# Minibinder mutations against methylmalonyl-CoA epimerase

An isoleucine on a strand of methylmalonyl-CoA epimerase marked this site, flanked in sequence by an arginine and a glycine. An 81-residue minibinder met the surrounding surface with its strands, loops and a helix.

Target sequence: MIGKLNHVGVATPSIDEAVKLYRDVLGATVIGDKFPLEAQGVWVCFVDLPNSQIELIEPLGEASPLKGFLEKNPKGGQHHVCFEVEDILAAREELRAKGATILGTGEPRIGAHGVPVIFVHPKDMGGVLIELMQTPKEGHG

Starting binder: GSSMKIKAFKYSKTPYALVEEEGRVYAALLDSPDSNELIFDEAKGESLANFRRQAAEGDPVSEEEYEKVKRLAEEYFRRRR

Modelled complex:
Amino acid sequence: MIGKLNHVGVATPSIDEAVKLYRDVLGATVIGDKFPLEAQGVWVCFVDLPNSQIELIEPLGEASPLKGFLEKNPKGGQHHVCFEVEDILAAREELRAKGATILGTGEPRIGAHGVPVIFVHPKDMGGVLIELMQTPKEGHG
Amino acid sequence: GSSMKIKAFKYSKTPYALVEEEGRVYAALLDSPDSNELIFDEAKGESLANFRRQAAEGDPVSEEEYEKVKRLAEEYFRRRR
């Protein structure tokens, strides 16, 4: 089912401050602009790596689902892991057949990379919030 | 006449569409390969820019898939007037 590890989502109260840490402490050299993902209630910034990305996320709006995470983790932390799948709807049905819970309505939504995504409830993945995303055409564009 | 514009494409097996209607842009996909239900998600901002790029690079759909997606999209918007 799963292909490559696309990104690790990292929640932060401030993308601007987190970018400084990745750039100045860890030496990250390819960092994208911050942009809103209103459908998911977050600001997003990608730190590009040779084989994957760090997806920095910050709450956007009062209804942001990320606020609950940051209440429990005020400094931020690792939030989710995202894997690519060949076909997102086929993956969803396979997960449902295995008894996994798909979060929200269960319908895919367009994520930060412009492809459909779903989230698997952490109770079904050993406490880890798993995102699955449709493998994008041309990966890096 | 209709102002709806459709670009249908595939990532793999399931047809998707970029649908433009009344100045808004939607991602539309079949709920399953055999479904007669479309899921609509309105795309905005950077996600829209990325979705347009994915639609441009996507694989072609069959004539049957295109006509099915088109018909279902027309029904979706007709009901919402």

Every structure and binding outcome here came from computation, not measurement. Each candidate was made from and compared with the baseline, the best design up to that point. Mutated residues belong to the binder, and their contact partners to the target.

## Ser47Lys

Ser47, in the binder's first helix, hydrogen-bonded to the backbone of target Gly111. With lysine there, predicted affinity decreased sharply. No reliable complex emerged, perhaps because a long, charged side chain fitted poorly so close to the target backbone.

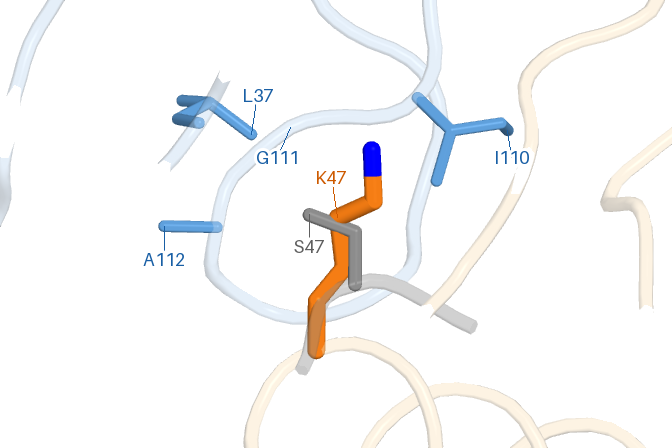
Ser47Lys near Ile110 and Gly111, with the old side chain gray, the new one orange and target residues blue. The close-ups each come from a single predicted structure, whose polar contacts are dashed; only those that persist from model to model count as bonds in the text.

## Asp41Leu

On the binder's fourth strand, Asp41 lay against Arg109 and hydrogen-bonded to the backbone of Ile110, the site's landmark isoleucine. The leucine candidate was a far poorer predicted binder and could not be placed with confidence. Its side chain cannot hydrogen-bond or complement arginine's charge, which probably mattered.

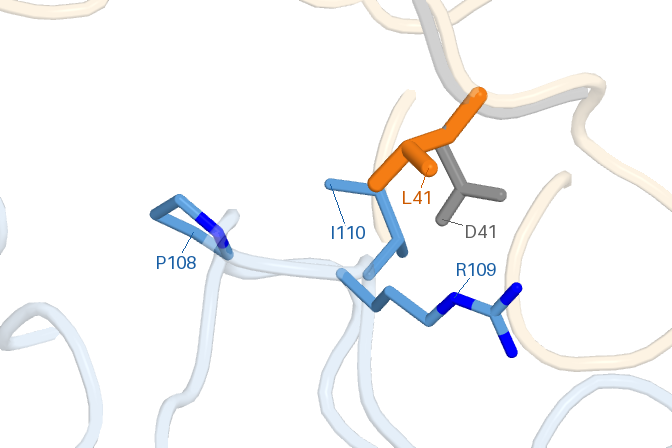
Asp41Leu laid onto the earlier design's pose, beside target Arg109 and Ile110.

## Ile39His and Gln54Asp

Strand residue Ile39 touched Glu107, while helix residue Gln54 rested against Val115, Pro136 and Lys137 and hydrogen-bonded to the Lys137 backbone. Together the mutations greatly decreased predicted affinity. The binding mode became uncertain, and their separate effects could not be resolved.

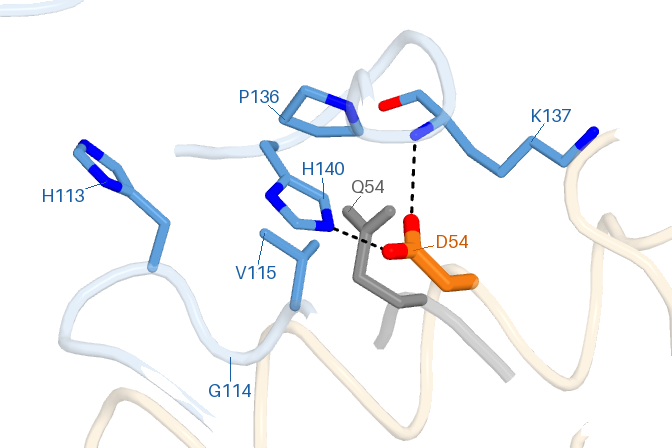
Gln54Asp among target Val115, Pro136 and Lys137.

## Lys13His

Lys13, in a loop, used its backbone to hydrogen-bond to Asp87. Histidine made a poorer predicted binder, with no dependable placement on the target. Since histidine could offer the same backbone bond, that contact did not explain the loss.

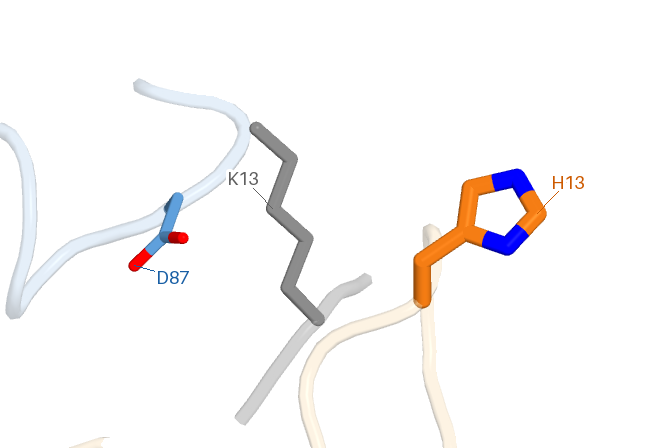
Lys13His beside target Asp87.

## Gln54Ile

This mutation replaced only the glutamine that lay along Val115 and Pro136 and bonded to the Lys137 backbone. Predicted affinity decreased steeply, and no convincing complex formed. Branched, nonpolar isoleucine probably lacked both the reach and the amide needed here.

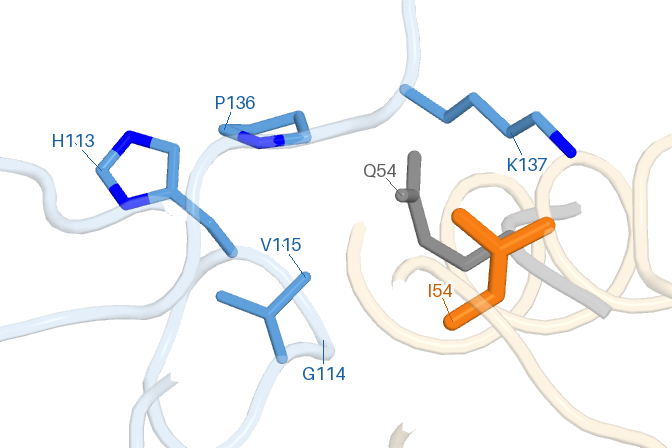
Gln54Ile with target Val115, Pro136 and Lys137.

## Asp31Glu and Ser47Lys

Loop residue Asp31 held Arg92 through a salt bridge and a hydrogen bond from its own backbone; Ser47 bonded to Gly111. The double mutant was a much poorer predicted binder, of uncertain orientation. Ser47Lys had caused a large loss alone, so this said little about Asp31Glu.

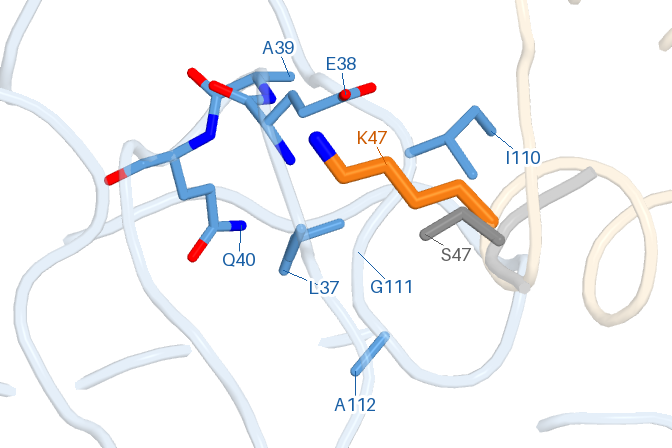
Ser47Lys laid onto the earlier design's pose, near target Leu37, Glu38 and Gly111.

## Tyr11Ser

From a loop, Tyr11 contacted Val115, Pro116 and Gln134, hydrogen-bonded to the Gly114 backbone, and bonded through its own backbone to Lys137. Serine increased predicted affinity, and this candidate became the baseline. Ser11 only grazed Gln134 and Lys137, so the contacts did not account for the gain; the ring may have been awkward to accommodate.

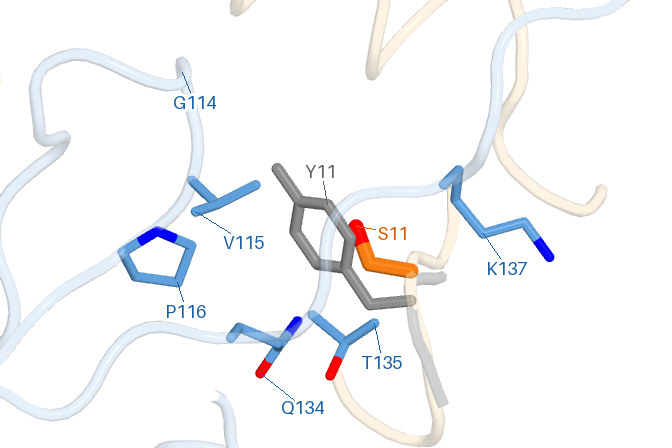
Tyr11Ser near target Gly114, Pro116, Gln134 and Lys137.

## Gln54Asn

Gln54, hydrogen-bonded to the Lys137 backbone, was shortened by one carbon while keeping its amide. A large decrease in predicted affinity followed, with no trustworthy arrangement of the chains. Alongside the other substitutions here, this suggested that the amide had to sit at glutamine's full reach.

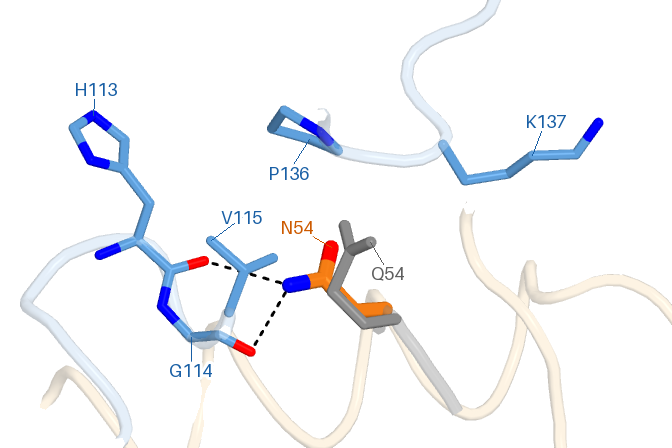
Gln54Asn facing target Val115, Pro136 and Lys137.

## Asp41Ser

In this baseline, Asp41 formed a salt bridge with Arg109 and bonded to the Ile110 backbone. Serine gave a poorer predicted binder. It scarcely reached either partner, and binder Ser47 lost its bond to Gly111. New contacts from binder Ser11, Ser12 and Thr14 apparently could not make up for the missing carboxylate.

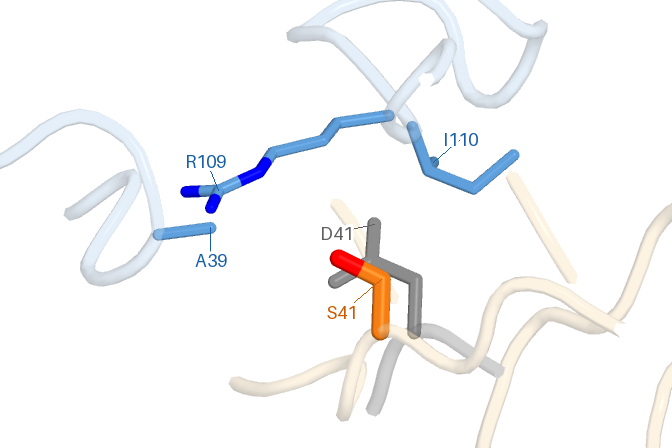
Asp41Ser beside target Arg109 and Ile110.

## Glu57Leu

Helix residue Glu57 lay against Gly139. The leucine candidate was a better predicted binder and was carried forward. Leu57 kept that contact and added Lys137. It may have suited the hydrocarbon stem of that lysine while removing a negative charge near target Glu138.

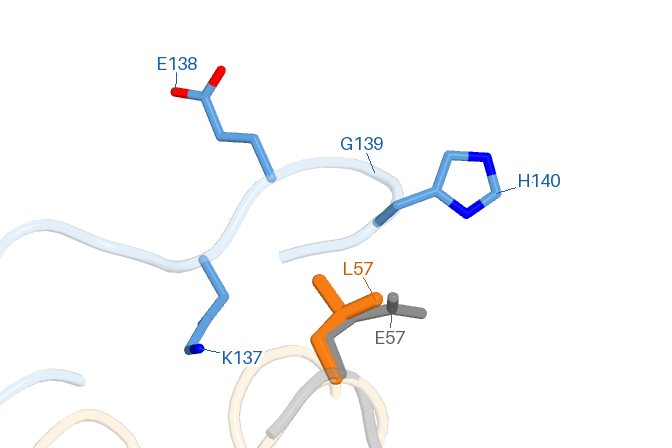
Glu57Leu alongside target Lys137, Glu138 and Gly139.

## Asp31Glu

Asp31 made both its links to Arg92, though it sat near the like-charged target Glu107. Lengthening it to glutamate decreased predicted affinity. The salt bridge survived and binder Leu29 gained contact with Leu89, but the backbone hydrogen bond disappeared, possibly because the longer side chain displaced the loop.

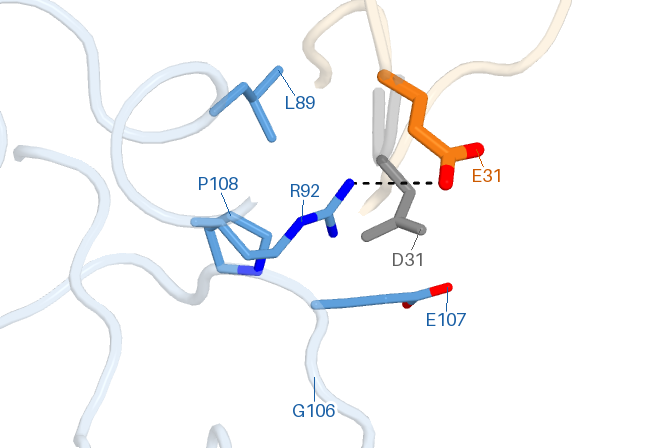
Asp31Glu near target Leu89, Arg92 and Glu107.

## Ser47Pro

Proline replaced the serine that bonded to the Gly111 backbone. Predicted affinity was essentially unchanged, and the baseline stayed. Pro47 instead nestled against Phe35 and Leu37, apparently an even trade of a hydrogen bond for nonpolar contact. Lysine's earlier penalty therefore probably reflected its size or charge.

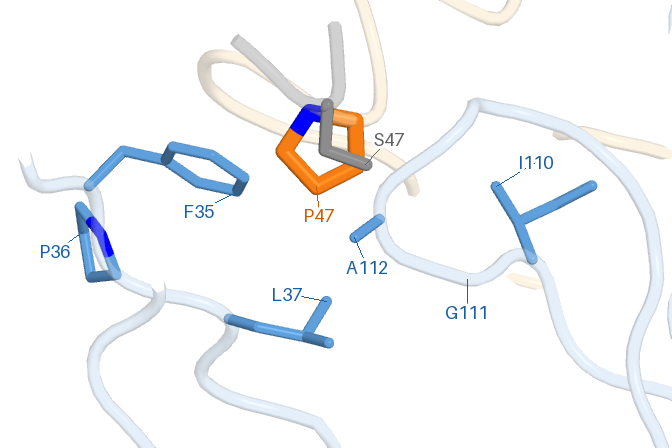
Ser47Pro with target Phe35, Leu37 and Gly111.

## Glu46Lys and Asn50Tyr

In the helix, Glu46 touched Phe35, while Asn50 contacted His113 and hydrogen-bonded to the Ala112 backbone. This pair produced a far poorer predicted binder. Lys46 still met Phe35, and Tyr50 lay against target Phe46 and His113, but the bonds to Ala112 and from binder Ser47 to Gly111 were gone. Tyrosine's bulk or the charge reversal could have been responsible.

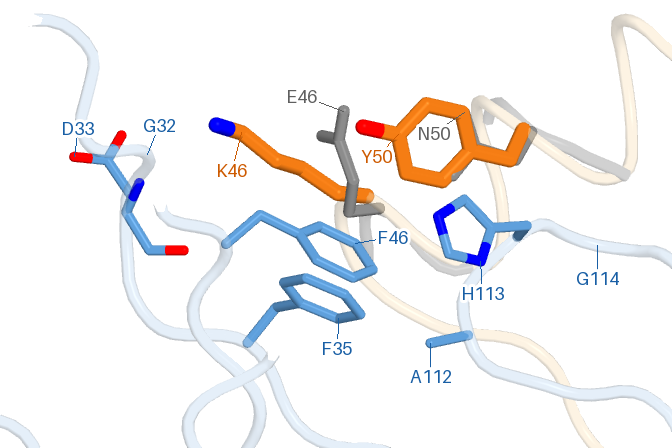
Glu46Lys and Asn50Tyr near target Phe35, Phe46, Ala112 and His113.

## Ala43Leu and Ser47Pro

Loop residue Ala43 had no consistent target contact, and Ser47 bonded to Gly111. Predicted affinity increased, and both mutations entered the baseline. Leu43 reached Ile110 and Pro47 met Phe35 and Leu37, although binder Lys44 lost a salt bridge with Glu38. Because proline alone had been neutral, leucine's hydrophobic contact probably supplied the gain, perhaps with proline's help.

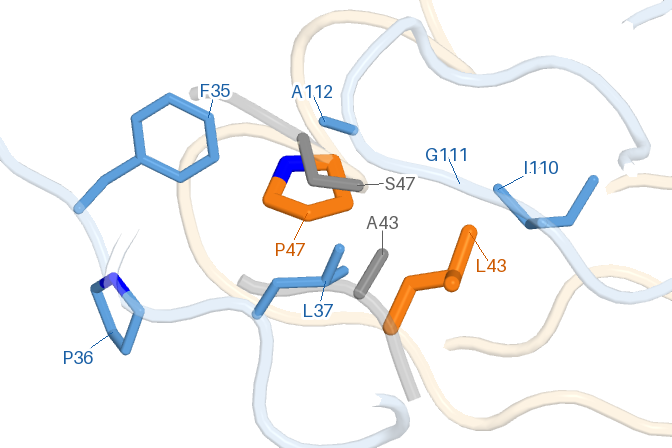
Ala43Leu and Ser47Pro beside target Phe35, Leu37 and Ile110.

## Asn50Asp

Asn50, which bonded to the Ala112 backbone and touched His113, became an acid of similar shape. The result was a poorer predicted binder. Asp50 kept His113 and binder Asp41 gained packing against Ile110, but the Ala112 bond vanished. Aspartate cannot donate a hydrogen bond to a backbone carbonyl, a likely explanation.

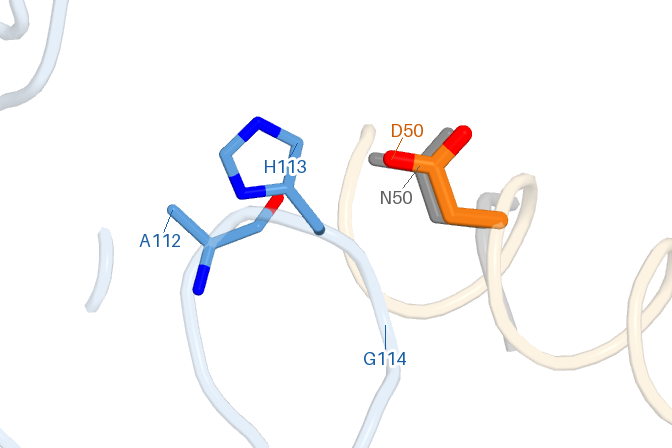
Asn50Asp next to target Ala112 and His113.

## Asp31Tyr

Tyrosine replaced the aspartate paired with Arg92, and predicted affinity decreased. Tyr31 retained the backbone bond, hydrogen-bonded to Arg96 and leaned on Glu107, but offered no salt bridge. Glutamate and tyrosine had each preserved a different link to Arg92, suggesting that both mattered.

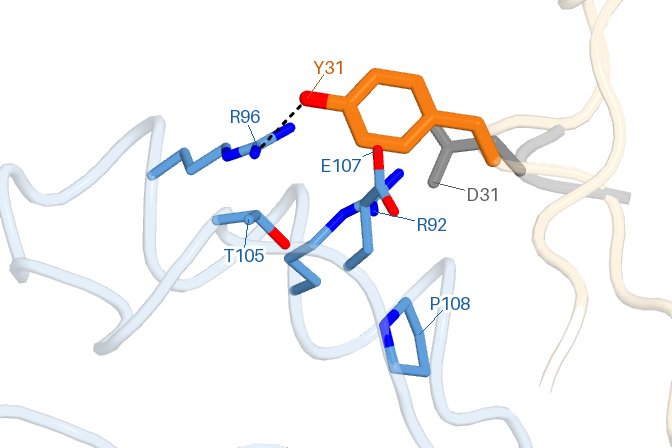
Asp31Tyr among target Arg92, Arg96 and Glu107.

## Arg53Ser

Helix residue Arg53 only brushed Lys137 and Glu138. The serine candidate was a comparable predicted binder and was not retained. Ser53 made no lasting contact, consistent with a position that contributed little.

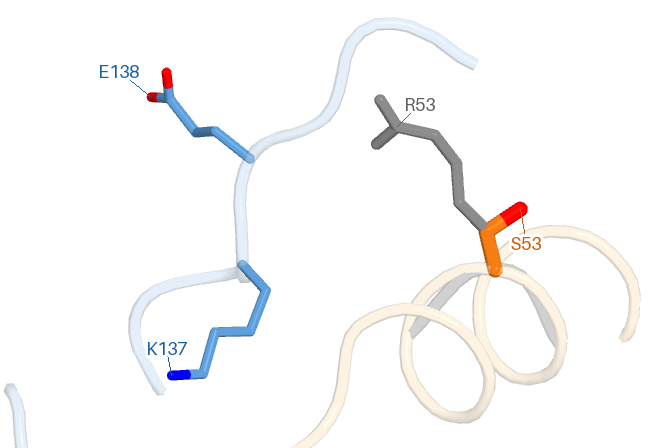
Arg53Ser near target Lys137 and Glu138.

## Tyr16Met

On the second strand, Tyr16 rested against Pro116. Methionine made a better predicted binder, which became the baseline. Met16 kept that contact, and binder Leu29 gained one with Pro108. A slimmer, flexible side chain may have let the sheet settle more snugly.

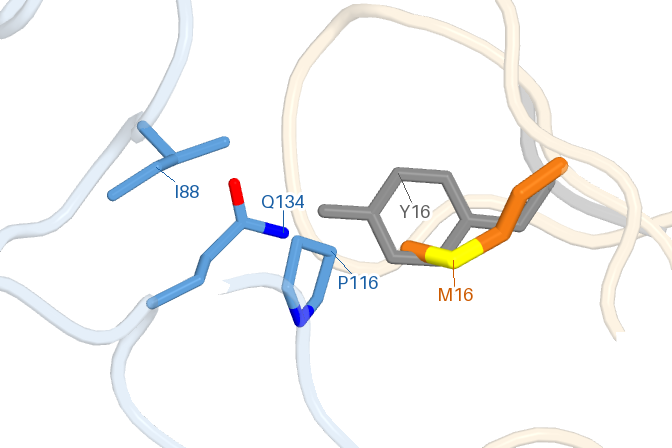
Tyr16Met with target Ile88, Pro116 and Gln134.

## Phe51Asp

From the helix, Phe51 covered Ile110 and Gly114. Aspartate decreased predicted affinity greatly, leaving no credible docked structure. It probably removed hydrophobic packing while placing a charge against a nonpolar surface.

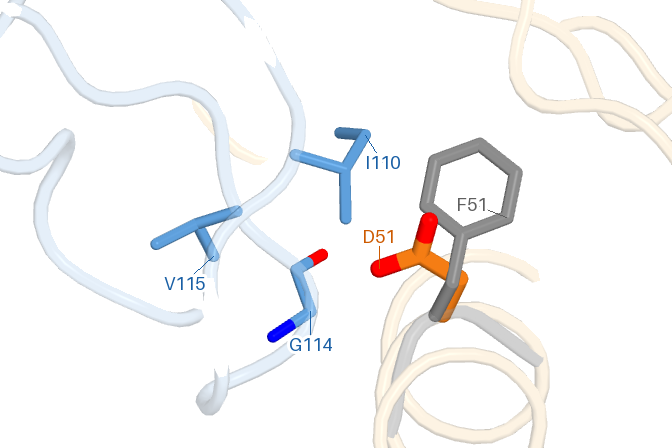
Phe51Asp laid onto the earlier design's pose, by target Ile110, Gly114 and Val115.

## Tyr11Ser, Tyr16Met, Ala43Leu, Ser47Pro and Glu57Leu together

The best design carried these five mutations. It was a far better predicted binder than the start, with a confidently modelled interface.

Final binder: GSSMKIKAFKSSKTPMALVEEEGRVYAALLDSPDSNELIFDELKGEPLANFRRQAALGDPVSEEEYEKVKRLAEEYFRRRR

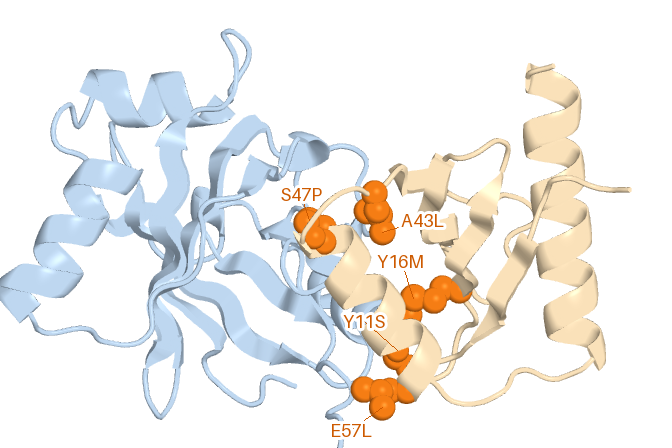
The final complex, with the target pale blue, the binder pale orange and side chains that differ from the start as orange spheres.

## What the predictions favored

The predictions favored hydrophobic cover for target Ile110, supplied by binder Phe51 and Leu43 along with the unvaried Ala27 and Leu29. Nearby, they favored polar side chains of precise length: Gln54 for the Lys137 backbone, Asn50 for the Ala112 backbone, Asp41 for Arg109 and the Ile110 backbone, and Asp31 for Arg92.

Elsewhere on the binder, they preferred serine at position 11 and methionine at 16 over tyrosine, and leucine over glutamate at 57. Position 47 accepted compact serine or proline, and 53 tolerated losing its arginine.

The changes to avoid were lysine at 47, aspartate at 51, histidine at 13, and loss of the acid at 31 or 41. Even conservative swaps at 31, 50 and 54 decreased predicted affinity, so the exact reach and hydrogen-bonding chemistry of those residues appeared worth preserving.